# Antibody Fv variants against a thioesterase domain-containing protein

The target was a thioesterase domain-containing protein, or possibly one domain of it: MTENNTQHAPVRAAAPTTLTAEEIKAQLTESGIPEHLHPYFPRGLGELIPAMGIKFQELTAERTVATMPVAGNTQPIGLLHGGANVVLAETLGSLSAGVHGGEDLVAVGVDINATHVRPAVSGVVTATCTAVKLGRTLCIHSIDIVDERGRTTCTARITNMLIPRPTA

The starting binder was an antibody Fv, made of heavy-chain (HC) and light-chain (LC) variable domains: VH: QVQLVQSGAEVKKPGASVKVSCKASGYTFVSRKVNWMRQAPGQGLEWMGWIDTLDGETKYADKFQGRVTFTLDTSISTAYMELSRLRSDDTAVYYCARGYEFVGAFAYWGQGTLVTVSS VL: DVVMTQSPLSLPVTLGQPASISCRSSQSLIRSFGNSNLHWYLQKPGQSPQLLIYKAKYRASGVPDRFSGSGSGTDFTLKISRVEAEDVGVYYCMQSVQSSATFGQGTKLEIK

Structure prediction before any mutation:
Amino acid sequence: MTENNTQHAPVRAAAPTTLTAEEIKAQLTESGIPEHLHPYFPRGLGELIPAMGIKFQELTAERTVATMPVAGNTQPIGLLHGGANVVLAETLGSLSAGVHGGEDLVAVGVDINATHVRPAVSGVVTATCTAVKLGRTLCIHSIDIVDERGRTTCTARITNMLIPRPTA
Amino acid sequence: QVQLVQSGAEVKKPGASVKVSCKASGYTFVSRKVNWMRQAPGQGLEWMGWIDTLDGETKYADKFQGRVTFTLDTSISTAYMELSRLRSDDTAVYYCARGYEFVGAFAYWGQGTLVTVSS
Amino acid sequence: DVVMTQSPLSLPVTLGQPASISCRSSQSLIRSFGNSNLHWYLQKPGQSPQLLIYKAKYRASGVPDRFSGSGSGTDFTLKISRVEAEDVGVYYCMQSVQSSATFGQGTKLEIK
């Protein structure tokens, strides 16, 4: 076993791939981020949201709606990866909690629970995130994900804690 | 869309109190905090503080601490500002304002309430 | 205890010409997301203030594109590329960093 002479584990604190201000504006607009929230994505959406093809129709503290294609997000036998549903749910819940927290508080994930009830094989799934509790210290959101026929594929619940933002 | 409608002008004597109302309608993308400002004749804008509609938490600017009280009546979507022990230099137009949800800038302003304190 | 300083305090401008207003903060206005918590308002004669620019550079809904904001940290500029008659009024910058707000003194823009 020759594990010690091969250091191929991809561990890096990546310097950000810097998008221009124009590229960021285009990304946020195409992804459906409301204009008044654009200042809160000064580096864009990161890598995962665009890579998964997630697009927003609504983004508020109480309600967030987004879509995600099956294509590009499949597991080894060609169905939508169950973990992709969880990333979608996490994304919506975390952003909704962040909107509620505002400039003074940051939302940090506590837990997420998801139940996969139907596979998605093609097309687009739609996630609806609805606030269960918007508090001073805790946010709880429920996320329901449906296929193009409106049938539930996944149901999730996420808890976020609101803590003070670090000062720069 | 979002409208903030304030109560009418008031004339008060020194030492009295005044209570100005701010009623909100047409909610979309608004911040939780209701901010209060005033503007003395010929002068600039002065921030007085805010009340958080989530739980009624308040913050008052140091200048007004002890004389101003913000309250809410959530059943009628109305915030109140009460200023006590009025002096002649409290003569001003008083404004309420709210921001976009998440954003601290004031996108929506009431029409203003003139309070005149005369001897 | 953030002090906001505007210049000039009076700005006579010829119709159709550019205008520029400066705002300086005694402290950095960057807090989270890398944005500067600096906002610009116009108060037209006899009206309530209206938001023009938020977070130093973002135009509020309905604000014409001849208005632009720039700057970061402590030094900020509002520009009007071509002044129109409807732009007359008093311009205020405002900071919102410490769960509070502080306005600049105001800049009165007038047509020459």
């Amino acid at each position: 076993m020759t594990e010690n002479n091969t250091q191929h584990a991809p561990v890096r604190a990546a310097a950000p791939t810097t998008l221009t201000a124009e590229e960021i504006k285009a990304q946020l607009t195409e992804s459906g981020i409301p204009e008044h929230l654009h200042p809160y994505f000064p580096r864009g959406l990161g890598e995962l949201i665009p890579a998964m093809g997630i697009k927003f129709q609504e983004l508020t503290a109480e309600r967030t709606v987004a879509t995600m294609p099956v294509a590009g997000n499949t597991q080894p036998i060609g169905l939508l990866h169950g973990g992709a549903n969880v990333v979608l749910a996490e994304t919506l819940g975390s952003l909704s909690a962040g909107v509620h927290g505002g400039e003074d508080l940051v939302a940090v994930g506590v837990d997420i629970n998801a139940t996969h009830v139907r596979p998605a094989v093609s097309g687009v799934v739609t996630a609806t995130c609805t606030a269960v509790k918007l508090g001073r210290t805790l946010c709880i959101h429920s996320i329901d994900i449906v296929d193009e026929r409106g049938r539930t594929t996944c149901t999730a619940r996420i808890t976020n804690m609101l803590i003070p933002r670090p000062t720069a | 869309q979002v409208q903030l409608v304030q109560s009418g002008a008031e004339v008060k004597k020194p030492g009295a109190s005044v209570k100005v109302s701010c009623k909100a309608s047409g909610y979309t993308f608004v911040s939780r905090k209701v901010n209060w400002m005033r503007q003395a004749p010929g002068q600039g804008l002065e921030w007085m503080g805010w009340i958080d509609t989530l739980d009624g938490e308040t913050k008052y600017a140091d200048k007004f601490q002890g004389r101003v009280t913000f309250t809410l009546d959530t059943s009628i979507s109305t915030a109140y500002m009460e200023l006590s022990r009025l002096r002649s230099d409290d003569t001003a137009v008083y404004y309420c304002a709210r921001g976009y949800e998440f954003v601290g800038a004031f996108a929506y302003w009431g029409q203003g309430t003139l309070v005149t304190v005369s001897s | 205890d953030v002090v906001m300083t505007q210049s000039p305090l009076s700005l006579p401008v010829t119709l159709g010409q550019p205008a520029s207003i400066s705002c300086r903060s005694s402290q950095s206005l960057i807090r989270s997301f890398g944005n500067s918590n600096l906002h610009w308002y116009l108060q037209k004669p006899g009206q309530s203030p209206q938001l023009l620019i938020y977070k130093a550079k973002y135009r509020a809904s309905g604000v014409p594109d001849r208005f632009s904001g720039s700057g970061s940290g402590t030094d900020f500029t509002l520009k009007i590329s071509r002044v129109e008659a409807e732009d007359v009024g008093v311009y205020y910058c405002m900071q919102s960093v410490q769960s509070s707000a502080t306005f600049g003194q105001g800049t009165k823009l007038e047509i020459k």

Binder residues carry an HC or LC prefix and are numbered sequentially along each chain. All structures were computer models, and all effects on binding were predicted from them rather than measured.

The site on the target centered on two stretches where a helix runs into a loop, E35 to P42 and G98 to D104. They offered rings and nonpolar side chains (H36, L37, P39, Y40, V99, H100) alongside the acidic pair E103 and D104. Other loops contributed T60, A61, R136 and R165.

## LC Y58D

The first mutation replaced a tyrosine in CDR-L2 with aspartate. The starting design could not be placed reliably on the target, so none of its residues had known partners. The mutant ranked worse than the start, and its placement was also uncertain. Trading a broad ring for a short, charged group may have removed useful packing surface.

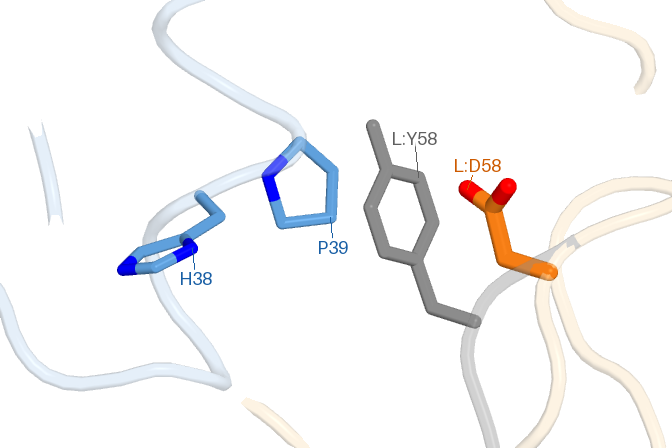
LC Y58D is shown with the old side chain in gray, the new one in orange, and target H38 and P39 in blue. Here and below, any dashes link polar atoms that lie close in one sampled model; only those that persist from model to model count as bonds in the text.

## LC K55R

Also in CDR-L2, a lysine became arginine. This was predicted to diminish binding, and no dependable pose emerged. Since the positive charge was preserved, the size or shape of the guanidinium group may have been responsible.

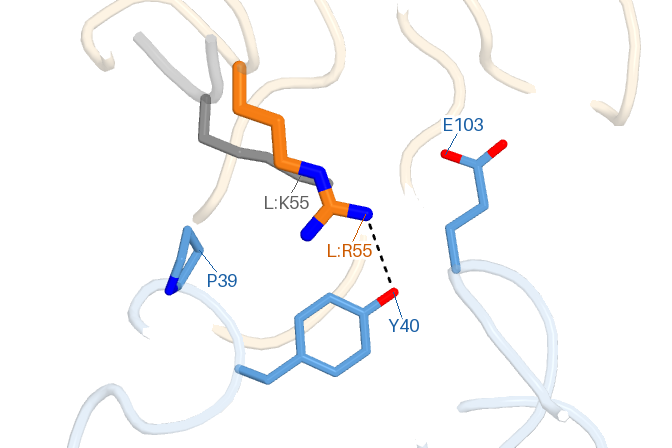
LC K55R is shown with target P39, Y40 and E103.

## HC E101S

A glutamate in CDR-H3 was shortened to serine. By the model, the mutant was less likely to bind than the start. Serine gave up both reach and negative charge, but the uncertain interface could not show which mattered.

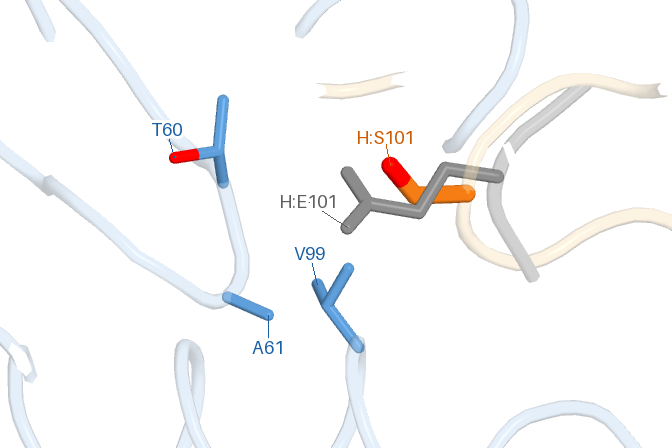
HC E101S appears with target T60, A61 and V99.

## HC D52R

This mutation reversed a charge in CDR-H2, exchanging a short aspartate for a long arginine. The result was a predicted loss against the start. Repulsion by a target arginine was one possible cause, although the pose was too doubtful to establish it.

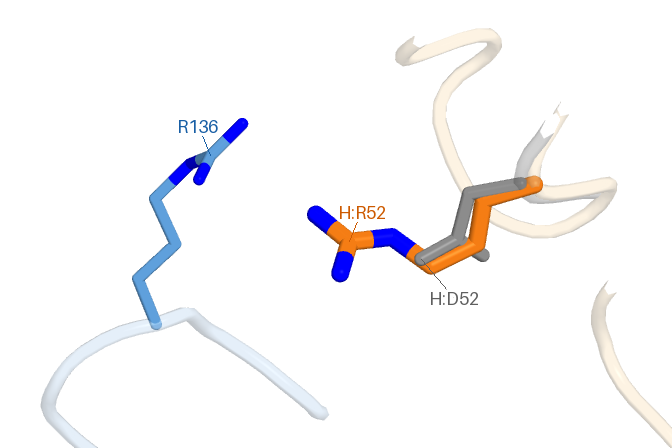
HC D52R is shown with target R136, the old binder laid onto the new pose.

## HC F102Q

A phenylalanine in CDR-H3 gave way to glutamine. Relative to the start, the change was expected to hurt. Contacts remained unresolved, but an amide is costlier to bury than a hydrocarbon ring, so the position may have needed a nonpolar side chain.

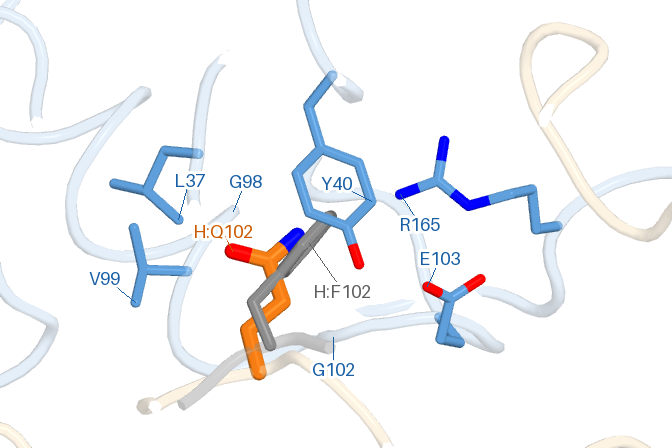
HC F102Q is drawn with target residues including L37, Y40, V99 and E103.

## HC L54W/Y100S

A leucine in CDR-H2 was enlarged to tryptophan, while a tyrosine in CDR-H3 was cut back to serine. The double mutant ranked worse than the start. With no trustworthy pose, the cost of adding bulk to one loop could not be separated from that of removing a ring from the other.

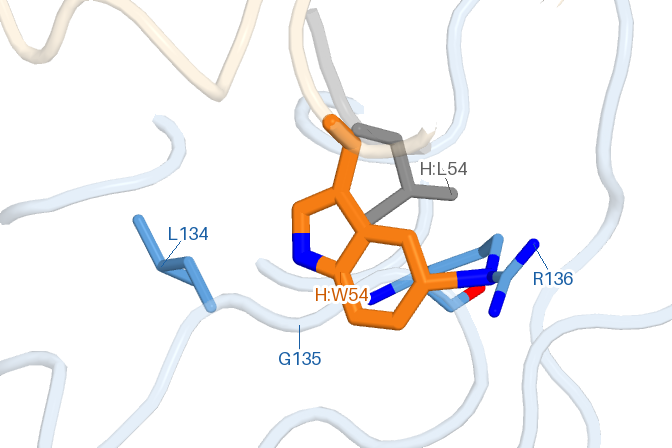
HC L54W is shown with target L134, G135 and R136, the old binder laid onto the new pose.

## HC R32Y/V103Y

Tyrosines replaced an arginine in CDR-H1 and a valine in CDR-H3. Together they were predicted to diminish binding relative to the start. One removed a charge and the other enlarged a compact side chain, but the unsettled model gave no grounds for blaming either alone.

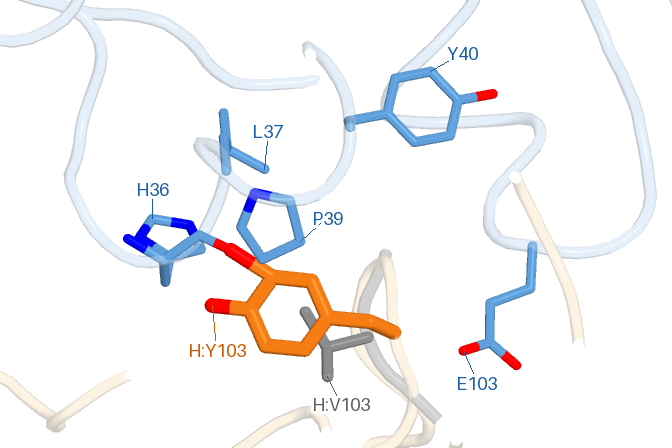
HC V103Y appears with target H36, L37, P39, Y40 and E103.

## HC L54H

Here the CDR-H2 leucine alone was changed, to histidine. This was a predicted loss against the start, again without a clear binding mode. Both mutants with an aromatic ring at this position had fallen behind, tentatively suggesting a preference for an aliphatic side chain.

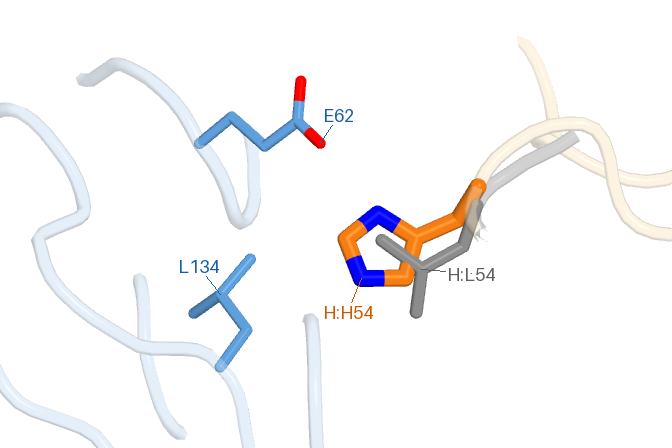
HC L54H is drawn with target E62 and L134, the old binder overlaid on the new pose.

## HC E101R

The CDR-H3 glutamate was exchanged for arginine, keeping a long side chain but reversing its charge. The mutant ranked worse than the start, and its contacts could not be assigned. As neither serine nor arginine matched glutamate, the carboxylate or its particular fit probably mattered. The start remained the best design so far.

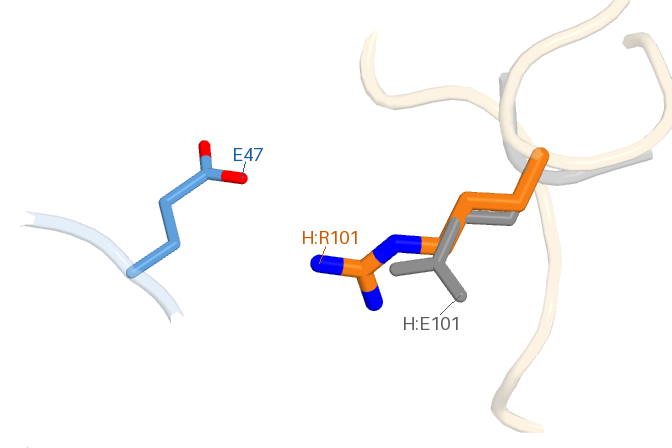
HC E101R is shown with target E47, the old binder overlaid on the new pose.

## LC N37Y

An asparagine in CDR-L1 became tyrosine. By the model, this made the Fv less likely to bind. Its position on the target stayed ambiguous, though a large phenol would be unlikely to reproduce the hydrogen-bond geometry of a small amide.

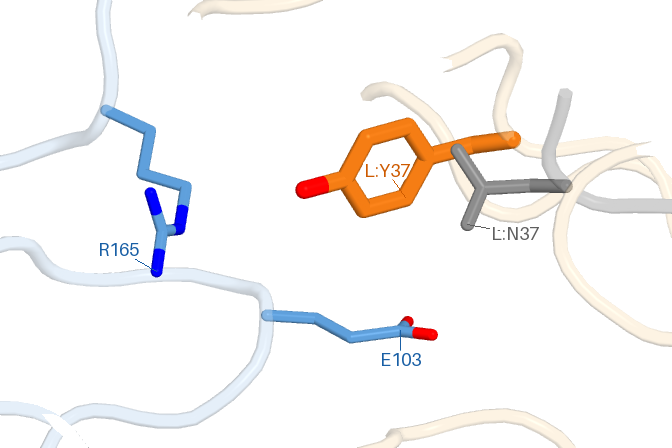
LC N37Y appears with target E103 and R165.

## HC G104P

A glycine in CDR-H3, with no known partner, was replaced by proline. The mutation was predicted to boost binding, and the mutant became the best design so far.

The Fv now took up a well-defined pose, with HC P104 resting against target E103. Glycine allows many backbone conformations and proline few, so the mutation may have held CDR-H3 in a shape suited to the site while adding a little packing surface.

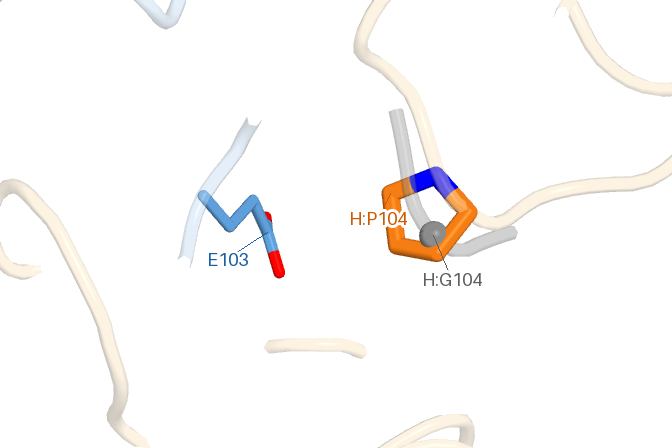
HC G104P is shown with target E103.

## HC F29S/LC R31K

Two mutations were added to the HC G104P design. In CDR-H1, HC F29 had lain against target H36 and T60; in CDR-L1, LC R31 had made no persistent contact with the target. The pair ranked better, and both were carried forward.

HC S29 still touched target T60 but no longer reached H36. LC K31 packed against target E103 and formed a salt bridge with D104. The new charge pair was a plausible source of the gain, but neither mutation was tested alone.

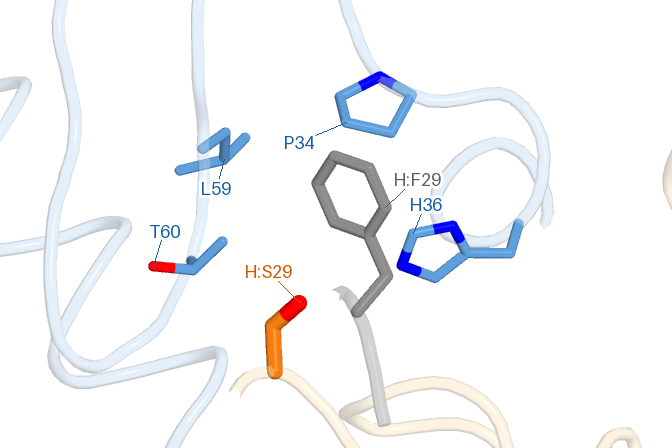
HC F29S is drawn with target P34, H36, L59 and T60.

## LC Y54M

This mutation put methionine at a framework position beside CDR-L2. The tyrosine had packed against target H36 and P39 and hydrogen-bonded to the backbone of E35 and H36. The outcome was a predicted gain over the best design so far, and the methionine was kept.

LC M54 preserved the packing on target H36 and P39 without the hydrogen bonds. Elsewhere, HC D52 lost a salt bridge to target R136, and HC V103 lost contact with target H36. These losses did not explain the gain. A flexible, nonpolar side chain may simply have fitted the two target rings with less strain.

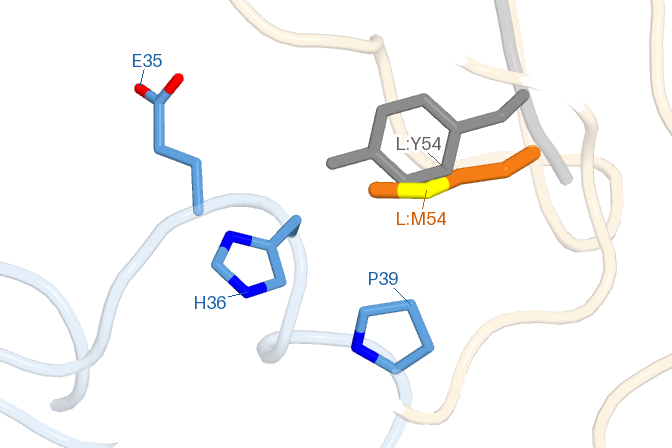
LC Y54M appears with target E35, H36 and P39.

## HC F102M

Methionine replaced the CDR-H3 phenylalanine, which in the best design so far touched target L37, Y40, V99, G102 and E103. The change was expected to help and was retained.

HC M102 kept the contacts with target L37, Y40 and G102 and gave up the others. New packing appeared elsewhere: HC L54 met target H100, HC E101 met target T60, and HC V103 regained target H36. The slimmer side chain may have let the surrounding loops settle closer. Glutamine, similar in size but polar, had ranked worse in the starting background, which suggested that hydrophobic character also mattered.

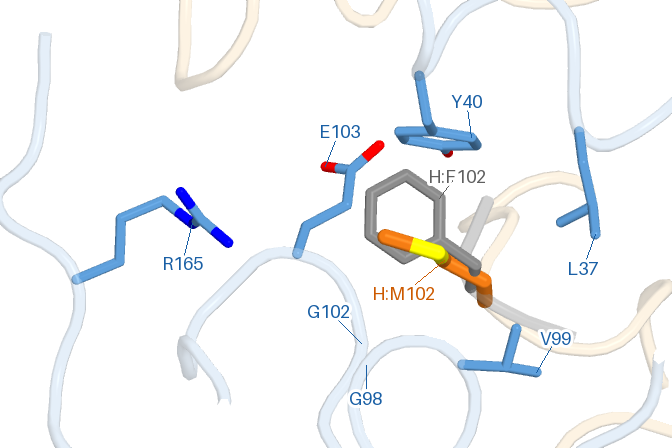
HC F102M is drawn with target residues including L37, Y40, V99 and G102.

## HC P104H/LC N37D

This mutant altered two neighbors of target E103. HC P104, which packed against it, became histidine, and LC N37, which hydrogen-bonded to it, became aspartate. The combination ranked worse than the best design so far and was dropped.

HC H104 still touched target E103, and LC F33 gained a contact with target P42. However, LC D37 replaced the hydrogen bond with a negative charge close to the target's carboxylate. That repulsion was a likely cost, though losing proline's rigidity may also have contributed.

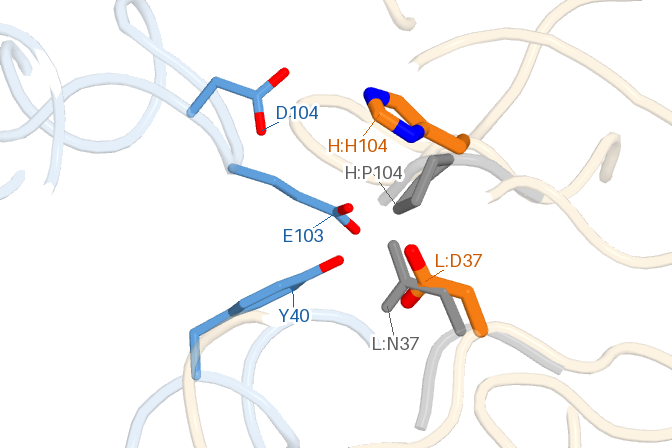
HC P104H/LC N37D is shown with target Y40, E103 and D104.

## The design carrying HC F29S/F102M/G104P and LC R31K/Y54M

The best design overall ranked far better than the start and had a confidently modelled interface. Its sequence was: VH: QVQLVQSGAEVKKPGASVKVSCKASGYTSVSRKVNWMRQAPGQGLEWMGWIDTLDGETKYADKFQGRVTFTLDTSISTAYMELSRLRSDDTAVYYCARGYEMVPAFAYWGQGTLVTVSS VL: DVVMTQSPLSLPVTLGQPASISCRSSQSLIKSFGNSNLHWYLQKPGQSPQLLIMKAKYRASGVPDRFSGSGSGTDFTLKISRVEAEDVGVYYCMQSVQSSATFGQGTKLEIK

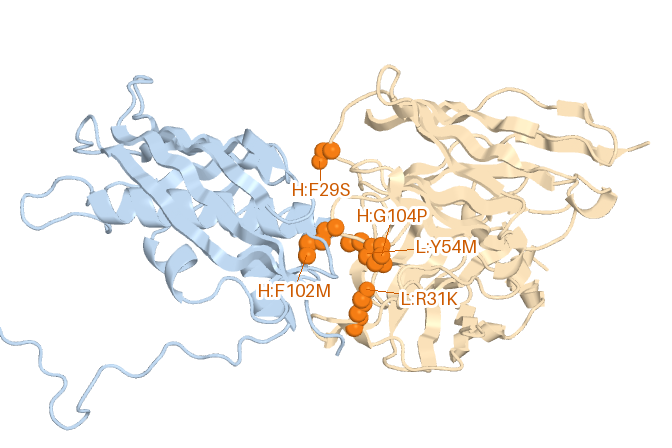
The whole complex is shown with the target in pale blue, the binder in pale orange, and side chains that differ from the start as orange spheres.

## What this target wants from a binder

The predictions favored flexible, nonpolar side chains against the target's H36 to Y40 stretch: HC M102 on L37 and Y40, and LC M54 on H36 and P39. HC Y100, HC V103, LC F33 and LC Y58 extended that packing, and proline was preferred to glycine at HC 104.

At the target's acidic pair, the favored design offered lysines and hydrogen-bond donors. LC K55 and LC K31 formed salt bridges with target E103 and D104 respectively, while LC N37 hydrogen-bonded to the side chain of target E103 and LC S32 to its backbone. Across the interface, acidic HC D55 and HC E57 paired with target R136, and aliphatic HC L54 packed against it. Glutamate was the preferred residue at HC 101, beside target T60, A61 and V99.

The predictions argued against glutamine at HC 102, histidine at HC 54, aspartate at LC 58, tyrosine at LC 37, and arginine at HC 52, HC 101 or LC 55. An acidic side chain next to target E103 is probably also best avoided, although that evidence came from a double mutant.